# Substitutions in an antibody Fv against a YPEB domain-containing protein

The target was the peptidase propeptide and YPEB domain-containing protein from Alphaproteobacteria.

Target sequence: MTKDAPGIERAGPDFSVDAGLLADSFGITQAQVQQEMRAGGITSRCEAGVDEDAGRWRLTFHRGERAVRFIVDDAGQVLTRVSFPIRTA

Starting Fv, numbered sequentially along its heavy (H:) and light (L:) chains: VH: QVQLVQSGAEVKKPGSSVKVSCKASGYTFSEHDINWVRQAPGQGLEYLGIIEPYLGDTNYNEKFKGRVTITADKSTSTAYMELSSLRSEDTAVYYCARDNNEIDDDRDGIDVWGQGTMVTVSS VL: DVVMTQSPLSLPVTLGQPASISCRSSQSLDDSDGNTYLYWFQQRPGQSPRRLIYQASNRASGVPDRFSGSGSGTDFTLKISRVEAEDVGVYYCMQEKYSPATFGQGTKLEIK

This is the structural model for those sequences.
């Protein structure tokens, strides 16, 4: 992590999300994020916006009973960051 | 300032449907979820469901699954709740409510409620 | 669904005296992210509900400091240190850790 990194960067058709940003978002340590990512305990999804949301992306990370969602622009600038319960039946 | 303004009162017959609108202003509509909650006369609050306006993803209270449909129109910043096969026990005030669970905003949960829409179902 | 149980359901209080409302959940509302997904709302007669307390203990903007929330796990309390006439209404707890969100039955606060 660099001092100037926004925490989310464009990586080709996808985005790279810094472990520090995820740790802050979930209220856990970076080591925990890395361990859980390796174990498949944190999963991710990237979705492009359409219509009036064109040029924005939704990045959703699922952990346990909660999810964190980022809305970002083309450059990876975070516009919103929210947490919500995972909606599984 | 954040506002949710709902459509006006409705009187419906059993077996029909009602569609209540909820127009949002004062924030970027696609960034926050909209909950729907109802309250029968003299009763408590009952959760119906939620929509994420960005992609239109929904989740419904199982009690109403199959009868409730929640939608959103991003171009007009308006959410809708349609309840079908109305019965007299569906008589209630229906509220929309914004969910403000932004992490940087201390994750407030439901923070703004609409004024409510009275739906009366009578034969 | 998570069951939210409030007590008392009816709470007559003398002006200027304290009031206390209990809410219990059928499952822990504490999460490993360090948050507690328990909320309190006030509904004055004839009005929409309004937010009072978020995440168990945080007072919402514009809510007088006589209101406080406490608790963790499955056991939560809303307190009013000195009840005023404007506090008449129904108070609801709600959980948002699990989908769907669920409400307690409500506690009607009245002035004796």
């Amino acid at each position: 992590m660099t001092k100037d990194a926004p925490g989310i960067e464009r990586a080709g058709p996808d985005f790279s999300v810094d472990a520090g940003l995820l740790a802050d978002s979930f209220g856990i340590t970076q080591a925990q994020v890395q361990q859980e990512m390796r174990a498949g305990g944190i999963t991710s999804r990237c979705e492009a916006g359409v219509d009036e949301d064109a040029g924005r992306w939704r990045l959703t990370f699922h952990r346990g009973e909660r999810a964190v969602r980022f809305i970002v622009d083309d450059a990876g600038q975070v516009l919103t960051r929210v947490s919500f319960p995972i909606r599984t039946a | 300032q954040v506002q949710l303004v709902q459509s006006g009162a409705e009187v419906k017959k059993p077996g029909s449907s009602v569609k209540v609108s909820c127009k949002a202003s004062g924030y970027t509509f696609s960034e926050h979820d909209i909950n729907w909650v109802r309250q029968a006369p003299g009763q408590g609050l009952e959760y119906l469901g939620i929509i994420e306006p960005y992609l239109g993803d929904t989740n419904y209270n199982e009690k109403f699954k199959g009868r409730v449909t929640i939608t959103a129109d991003k171009s007009t910043s308006t959410a809708y709740m349609e309840l079908s096969s109305l019965r007299s026990e569906d008589t209630a005030v229906y509220y929309c409510a914004r969910d403000n669970n932004e992490i940087d905003d201390d994750r407030d949960g439901i923070d703004v409620w609409g004024q409510g829409t009275m739906v009366t179902v009578s034969s | 669904d998570v069951v939210m149980t409030q007590s008392p359901l009816s709470l007559p209080v003398t002006l200027g005296q304290p009031a206390s409302i209990s809410c219990r959940s059928s499952q822990s509302l504490d999460d490993s992210d360090g948050n507690t997904y328990l909320y309190w709302f006030q509904q004055r007669p004839g009005q929409s509900p309004r937010r009072l307390i978020y995440q168990a203990s945080n007072r919402a903007s514009g809510v007088p400091d006589r209101f406080s929330g406490s608790g963790s796990g499955t056991d939560f309390t809303l307190k009013i240190s000195r009840v005023e006439a404007e506090d008449v209404g129904v108070y609801y707890c709600m959980q948002e850790k699990y989908s769907p969100a669920t409400f307690g039955q409500g506690t009607k606060l009245e002035i004796k």

All structures and binding outcomes described here were predicted by computation, not measured.

## Tryptophan in place of L:Tyr98

The starting Fv, the first parent, had no reliable placement on the target, so the partners of this CDR-L3 tyrosine were unknown. The tryptophan variant came out behind in the prediction. Its placement was also uncertain, leaving no contacts to explain the result.

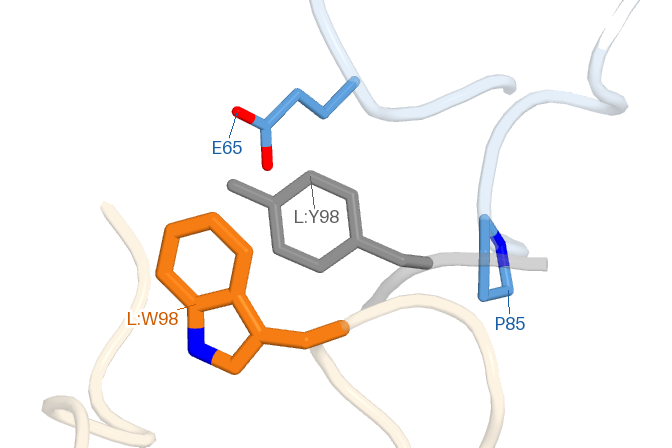
Tryptophan in place of L:Tyr98 near target Glu65 and Pro85, with the old side chain gray, the new one orange and target residues blue. These views use one predicted model apiece and draw its polar contacts as dashes; the text follows the consensus of the predictions, so the two can differ.

## Lysine in place of H:Ile103

This substitution put a positive charge at a hydrophobic CDR-H3 position whose contacts were undefined. Computed binding went down. The complex remained unresolved, so the cause was unclear.

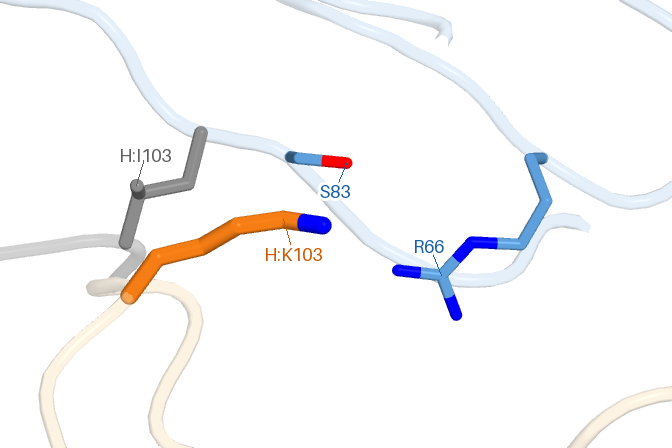
Lysine in place of H:Ile103 with target Arg66 and Ser83, the parent overlaid on the variant's pose.

## Glycine in place of H:Leu55 and lysine in place of L:Tyr37

Neither the CDR-H2 leucine nor the CDR-L1 tyrosine had assignable partners. Replacing them together was predicted to be deleterious. No dependable structure emerged, and their effects could not be separated.

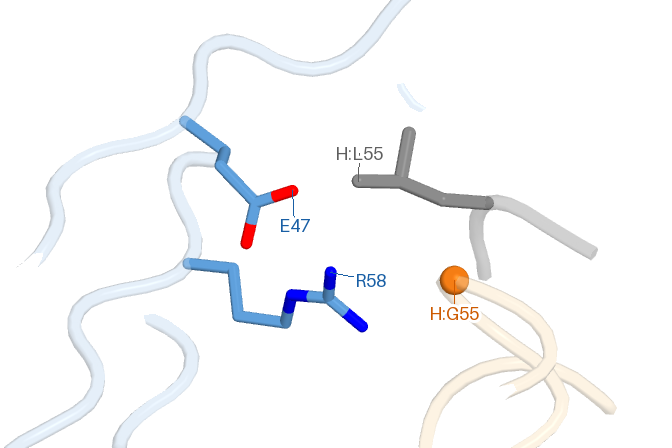
Glycine in place of H:Leu55, with target Glu47 and Arg58.

## Tyrosine in place of H:Glu31

An aromatic ring replaced a CDR-H1 carboxylate whose surroundings were likewise unknown. This variant came out ahead in the prediction and became the parent.

The Fv now took a defined position, with H:Tyr31 hydrogen-bonding to target Arg56 and resting against Arg56, Ile71, Leu79 and Thr80. Tyrosine probably suited this mixed patch because it offered a polar group along with the broad nonpolar surface that glutamate lacked.

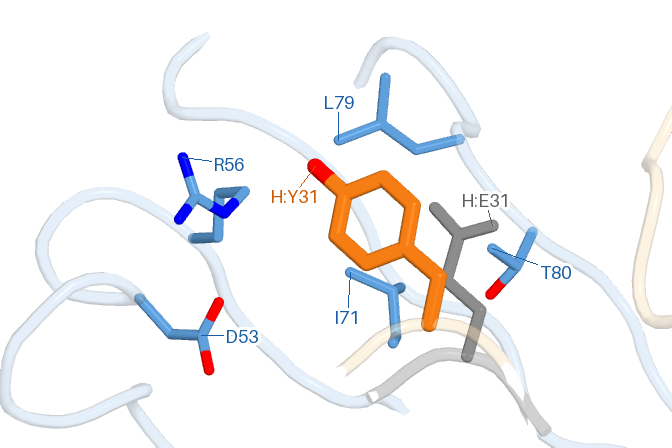
Tyrosine in place of H:Glu31, with target Asp53, Arg56, Ile71, Leu79 and Thr80.

## Aspartate in place of L:Lys97

In CDR-L3, L:Lys97 made a backbone hydrogen bond to target Arg66. Reversing its charge was predicted to destabilize the complex.

L:Asp97 and L:Asp31 each gained a salt bridge to target Arg66, while H:Asn59 lost contact with target Arg87. These changes did not clearly explain the decline, although salt bridges often fail to repay the cost of stripping water from their charges.

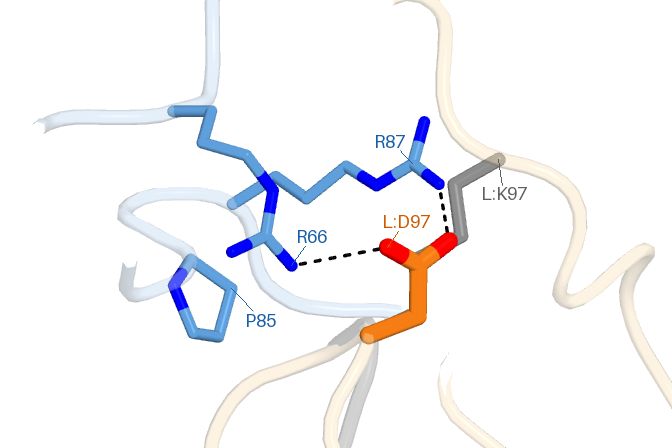
Aspartate in place of L:Lys97, with target Arg66, Pro85 and Arg87.

## Valine in place of H:Tyr54 and threonine in place of L:Ser99

H:Tyr54, in CDR-H2, lay against target Gly49, Asp53, Arg58 and Ile71 and hydrogen-bonded to the backbone of Arg56 and Trp57. L:Ser99, in CDR-L3, touched target Pro85. The paired substitutions were expected to reduce affinity.

The binding orientation became uncertain. Valine may have been too small to stand in for the ring, but threonine could also have contributed.

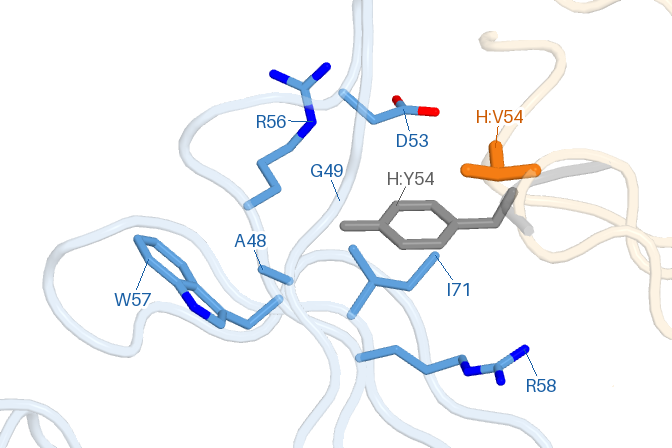
Valine in place of H:Tyr54, overlaid on the parent's pose with target Ala48, Gly49, Asp53, Arg56, Trp57, Arg58 and Ile71.

## Arginine in place of H:Glu102

This CDR-H3 glutamate had no consistent partner on the target. With arginine there, computed binding went down sharply, and the Fv could no longer be placed reliably. Direct contacts did not explain the loss, though longer-range repulsion from the target's many arginines was plausible.

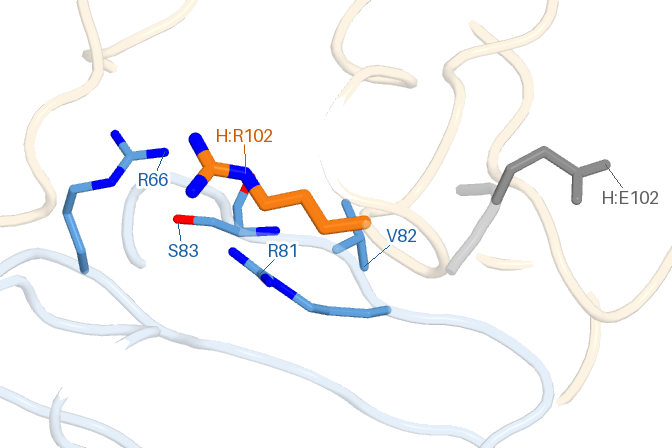
Arginine in place of H:Glu102, overlaid on the parent's pose with target Arg66, Arg81, Val82 and Ser83.

## Lysine in place of H:Tyr54

Here the only change was to the ring lying against target Gly49, Asp53, Arg58 and Ile71. The variant came out far behind in the prediction and had no settled orientation. A flexible cation probably replaced the flat ring poorly, especially beside target Arg58.

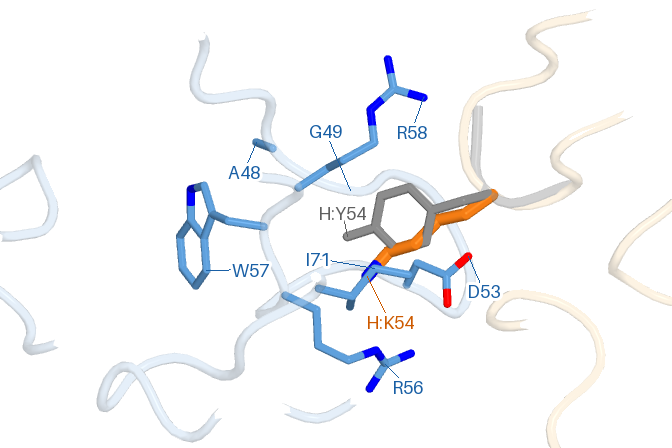
Lysine in place of H:Tyr54, overlaid on the parent's pose with target Ala48, Gly49, Asp53, Arg56, Trp57, Arg58 and Ile71.

## Arginine in place of L:Glu96 and aspartate in place of L:Lys97

In CDR-L3, L:Glu96 only grazed target Arg66 and Pro85, while L:Lys97 made its backbone hydrogen bond to Arg66. Reversing both charges was predicted to stabilize the complex, and both substitutions were carried forward.

L:Arg96 remained marginal to the interface, but L:Asp97 formed salt bridges with target Arg66 and Arg87 and a backbone hydrogen bond to Arg87. Elsewhere, L:Asp31 paired with target Arg66, H:Tyr54 settled against target Trp57, and H:Asn59 left target Arg87.

Since aspartate alone had been unfavorable, arginine made the difference in its presence, perhaps by positioning the loop or avoiding adjacent negative charges. Arginine was not tested alone.

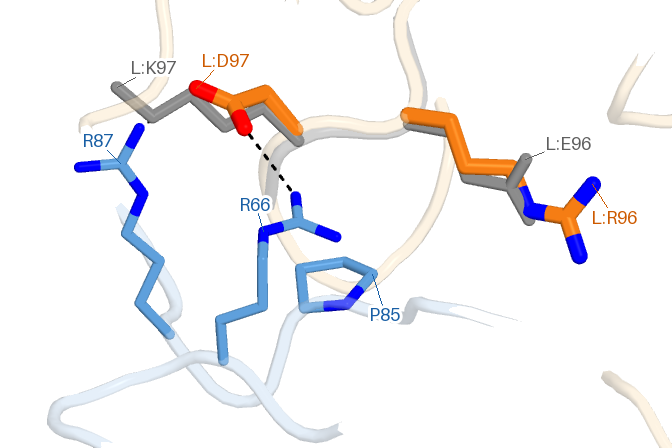
Arginine in place of L:Glu96 and aspartate in place of L:Lys97, with target Arg66, Pro85 and Arg87.

## Threonine in place of H:Ser30

H:Ser30, in CDR-H1, hydrogen-bonded to target Asp53. Threonine was predicted to be strongly deleterious, and the modelled interface lost definition. Since the hydroxyl was retained, the added methyl group may have crowded the site or turned the hydroxyl away.

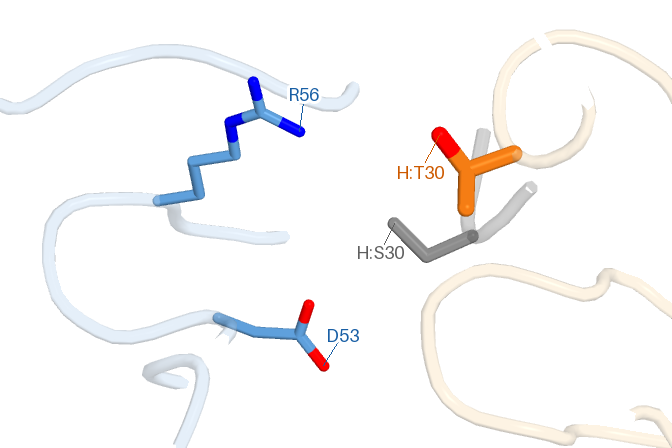
Threonine in place of H:Ser30, with target Asp53 and Arg56.

## Methionine in place of L:Ser32 and arginine in place of L:Asp33

In CDR-L1, L:Ser32 brushed target Phe26, Gly27 and Arg63, while L:Asp33 contacted target Phe26 and formed a salt bridge with Arg66. Computed binding fell steeply with both replaced, leaving no trustworthy arrangement.

Putting a positive charge opposite target Arg66 was a likely cause, although methionine's bulk could not be excluded.

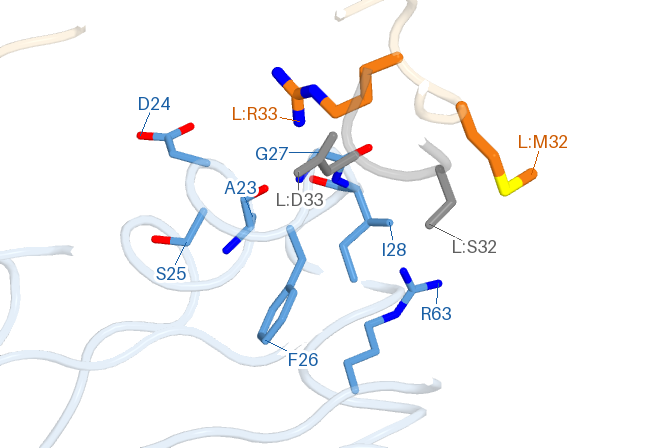
Methionine in place of L:Ser32 and arginine in place of L:Asp33, overlaid on the parent's pose with target Ala23 through Ile28 and Arg63.

## Serine in place of H:Tyr54 and isoleucine in place of L:Tyr98

H:Tyr54 sat among target Gly49, Asp53, Arg56, Trp57, Arg58 and Ile71, and L:Tyr98 lay along target Arg87, Thr88 and Ala89. Removing both rings was expected to reduce affinity greatly.

The new contacts could not be assigned. Lost packing at H:54 would fit the earlier valine and lysine variants, but this pair did not isolate it.

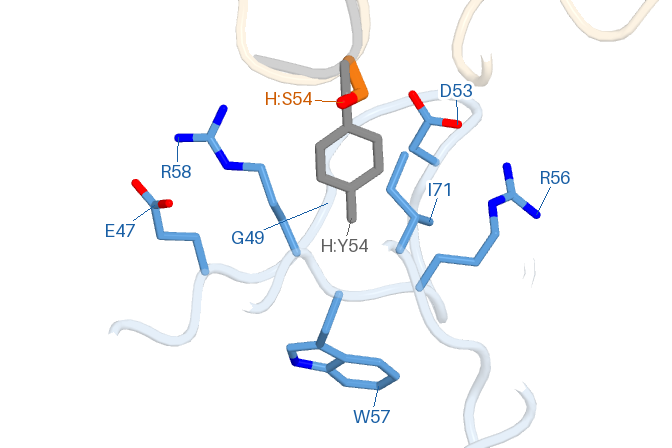
Serine in place of H:Tyr54, overlaid on the parent's pose with target Glu47, Gly49, Asp53, Arg56, Trp57, Arg58 and Ile71.

## Phenylalanine in place of H:Tyr54

Besides its ring contacts, the parent's tyrosine hydrogen-bonded to the target backbone at Gly49, Arg56 and Trp57. Phenylalanine, which lacks the hydroxyl, came out far ahead in the prediction, and this variant became the parent.

H:Phe54 kept the packing against target Gly49, Asp53, Arg56, Trp57, Arg58 and Ile71 without those hydrogen bonds, and framework H:Lys74 lost contact with target Glu52. The site apparently favored the ring itself, and burying the hydroxyl may have cost more than its bonds returned.

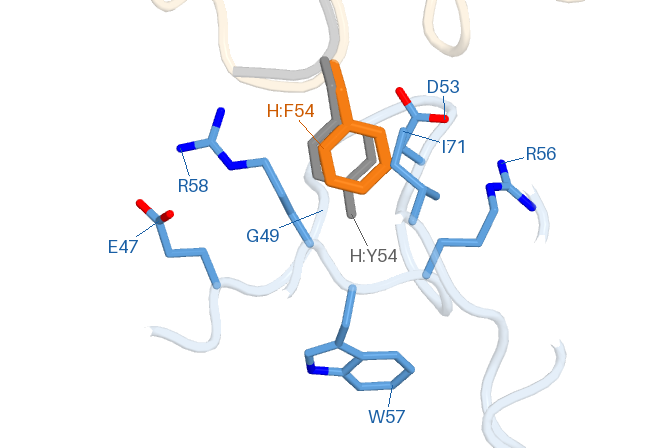
Phenylalanine in place of H:Tyr54, with target Glu47, Gly49, Asp53, Arg56, Trp57, Arg58 and Ile71.

## Histidine in place of H:Asn101

H:Asn101, in CDR-H3, lay along a target strand, touching Thr80 and Val82 and sharing a backbone-to-backbone hydrogen bond with Arg81. Histidine was predicted to be roughly neutral, so the parent was retained.

The same contacts persisted, probably because main-chain pairing depended little on which of these side chains was present.

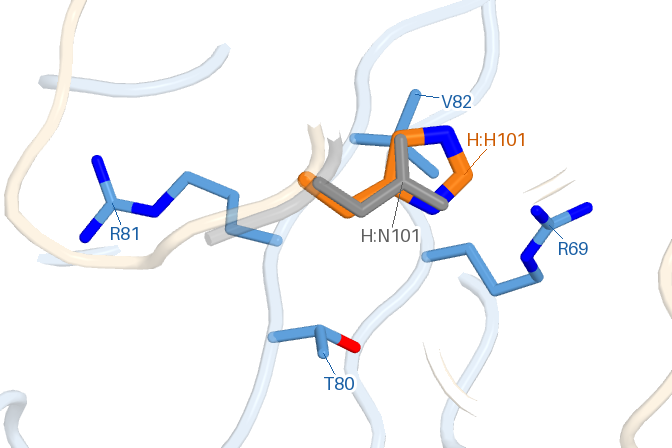
Histidine in place of H:Asn101, with target Arg69, Thr80, Arg81 and Val82.

## Glutamate in place of H:Tyr31 and glutamate in place of H:Asp57

H:Tyr31 covered target Arg56, Ile71, Leu79 and Thr80, and H:Asp57, in CDR-H2, formed a salt bridge with target Arg58. Together, the substitutions were predicted to destabilize the complex.

H:Glu57 preserved its bridge. H:Glu31 paired with target Arg56 and still touched Thr80, but no longer reached Ile71 or Leu79. The new charge pair probably failed to offset the lost nonpolar contact, consistent with the earlier single substitution at H:31, though H:Glu57 may have contributed.

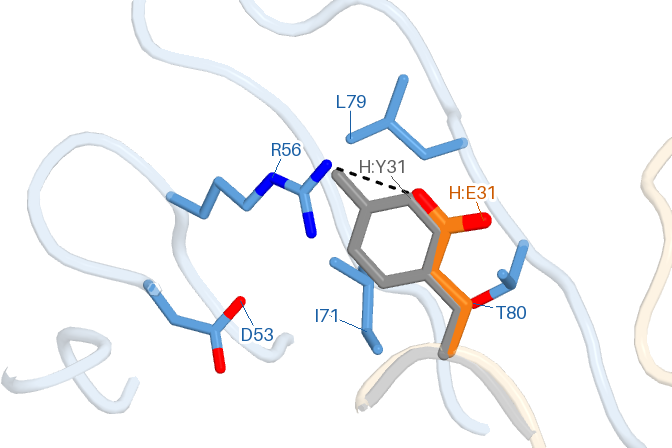
Glutamate in place of H:Tyr31, with target Asp53, Arg56, Ile71, Leu79 and Thr80.

## Serine in place of L:Tyr98

The parent's ring rested on the target's terminal Arg87, Thr88 and Ala89. With serine, computed binding was essentially unchanged, and the parent was kept.

L:Ser98 hydrogen-bonded to target Arg87, while L:Asp97 lost its backbone bond to that residue. Either the ring added little or the new bond compensated for it.

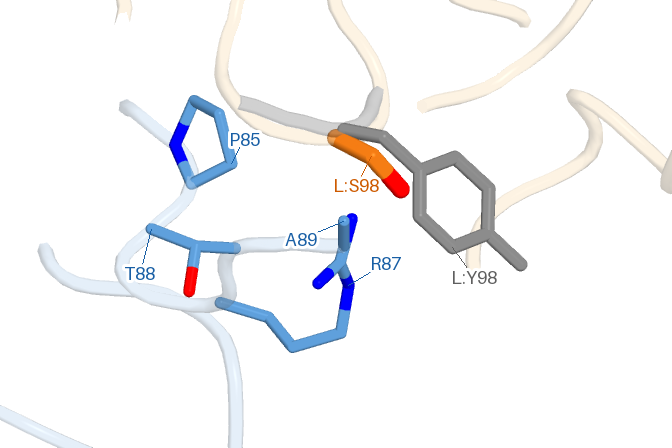
Serine in place of L:Tyr98, with target Pro85, Arg87, Thr88 and Ala89.

## The design with H:Tyr31, H:Phe54, L:Arg96 and L:Asp97

The best design carried these four substitutions. It came out far ahead of the starting Fv in the prediction, with a confidently modelled interface.

Final sequence: VH: QVQLVQSGAEVKKPGSSVKVSCKASGYTFSYHDINWVRQAPGQGLEYLGIIEPFLGDTNYNEKFKGRVTITADKSTSTAYMELSSLRSEDTAVYYCARDNNEIDDDRDGIDVWGQGTMVTVSS VL: DVVMTQSPLSLPVTLGQPASISCRSSQSLDDSDGNTYLYWFQQRPGQSPRRLIYQASNRASGVPDRFSGSGSGTDFTLKISRVEAEDVGVYYCMQRDYSPATFGQGTKLEIK

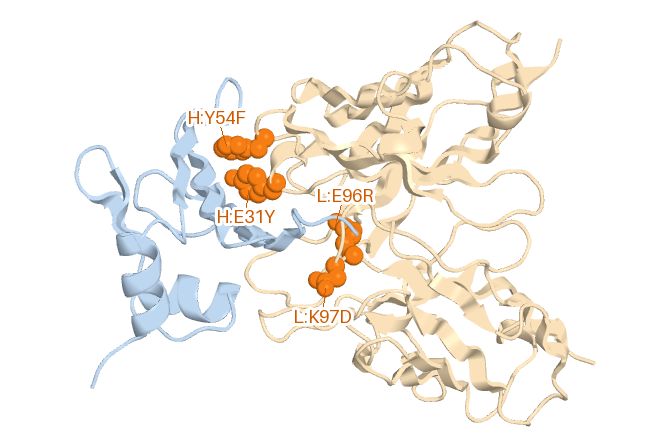
The whole final complex, with the target pale blue, the binder pale orange and the side chains that differ from the start as orange spheres.

## What the predictions favored against this target

The clearest preference was for aromatic rings near target Ile71: tyrosine at H:31 and phenylalanine at H:54. Hydrogen bonds and salt bridges at these positions did not by themselves signal better predicted binding.

Acidic binder residues met the target's arginines. H:Glu52 and H:Asp57 paired with target Arg58, and H:Asp33 with Arg69. L:Asp31, L:Asp33 and L:Asp97 gathered around target Arg66, with L:Asp31 and L:Asp97 also reaching Arg87. L:Asp97 was favored only alongside L:Arg96.

The predictions also preferred a small serine at H:30, facing target Asp53, and isoleucine over lysine at H:103, which lay against target Val78 and Arg81 in the final model. H:101 tolerated histidine, and L:98 tolerated serine.

They argued against positive charge at H:54, H:102 or H:103, threonine at H:30 and, in the starting Fv, tryptophan at L:98. Small residues at H:54, glycine at H:55 and positive charge at L:33 or L:37 also looked unfavorable, though that evidence came only from paired substitutions.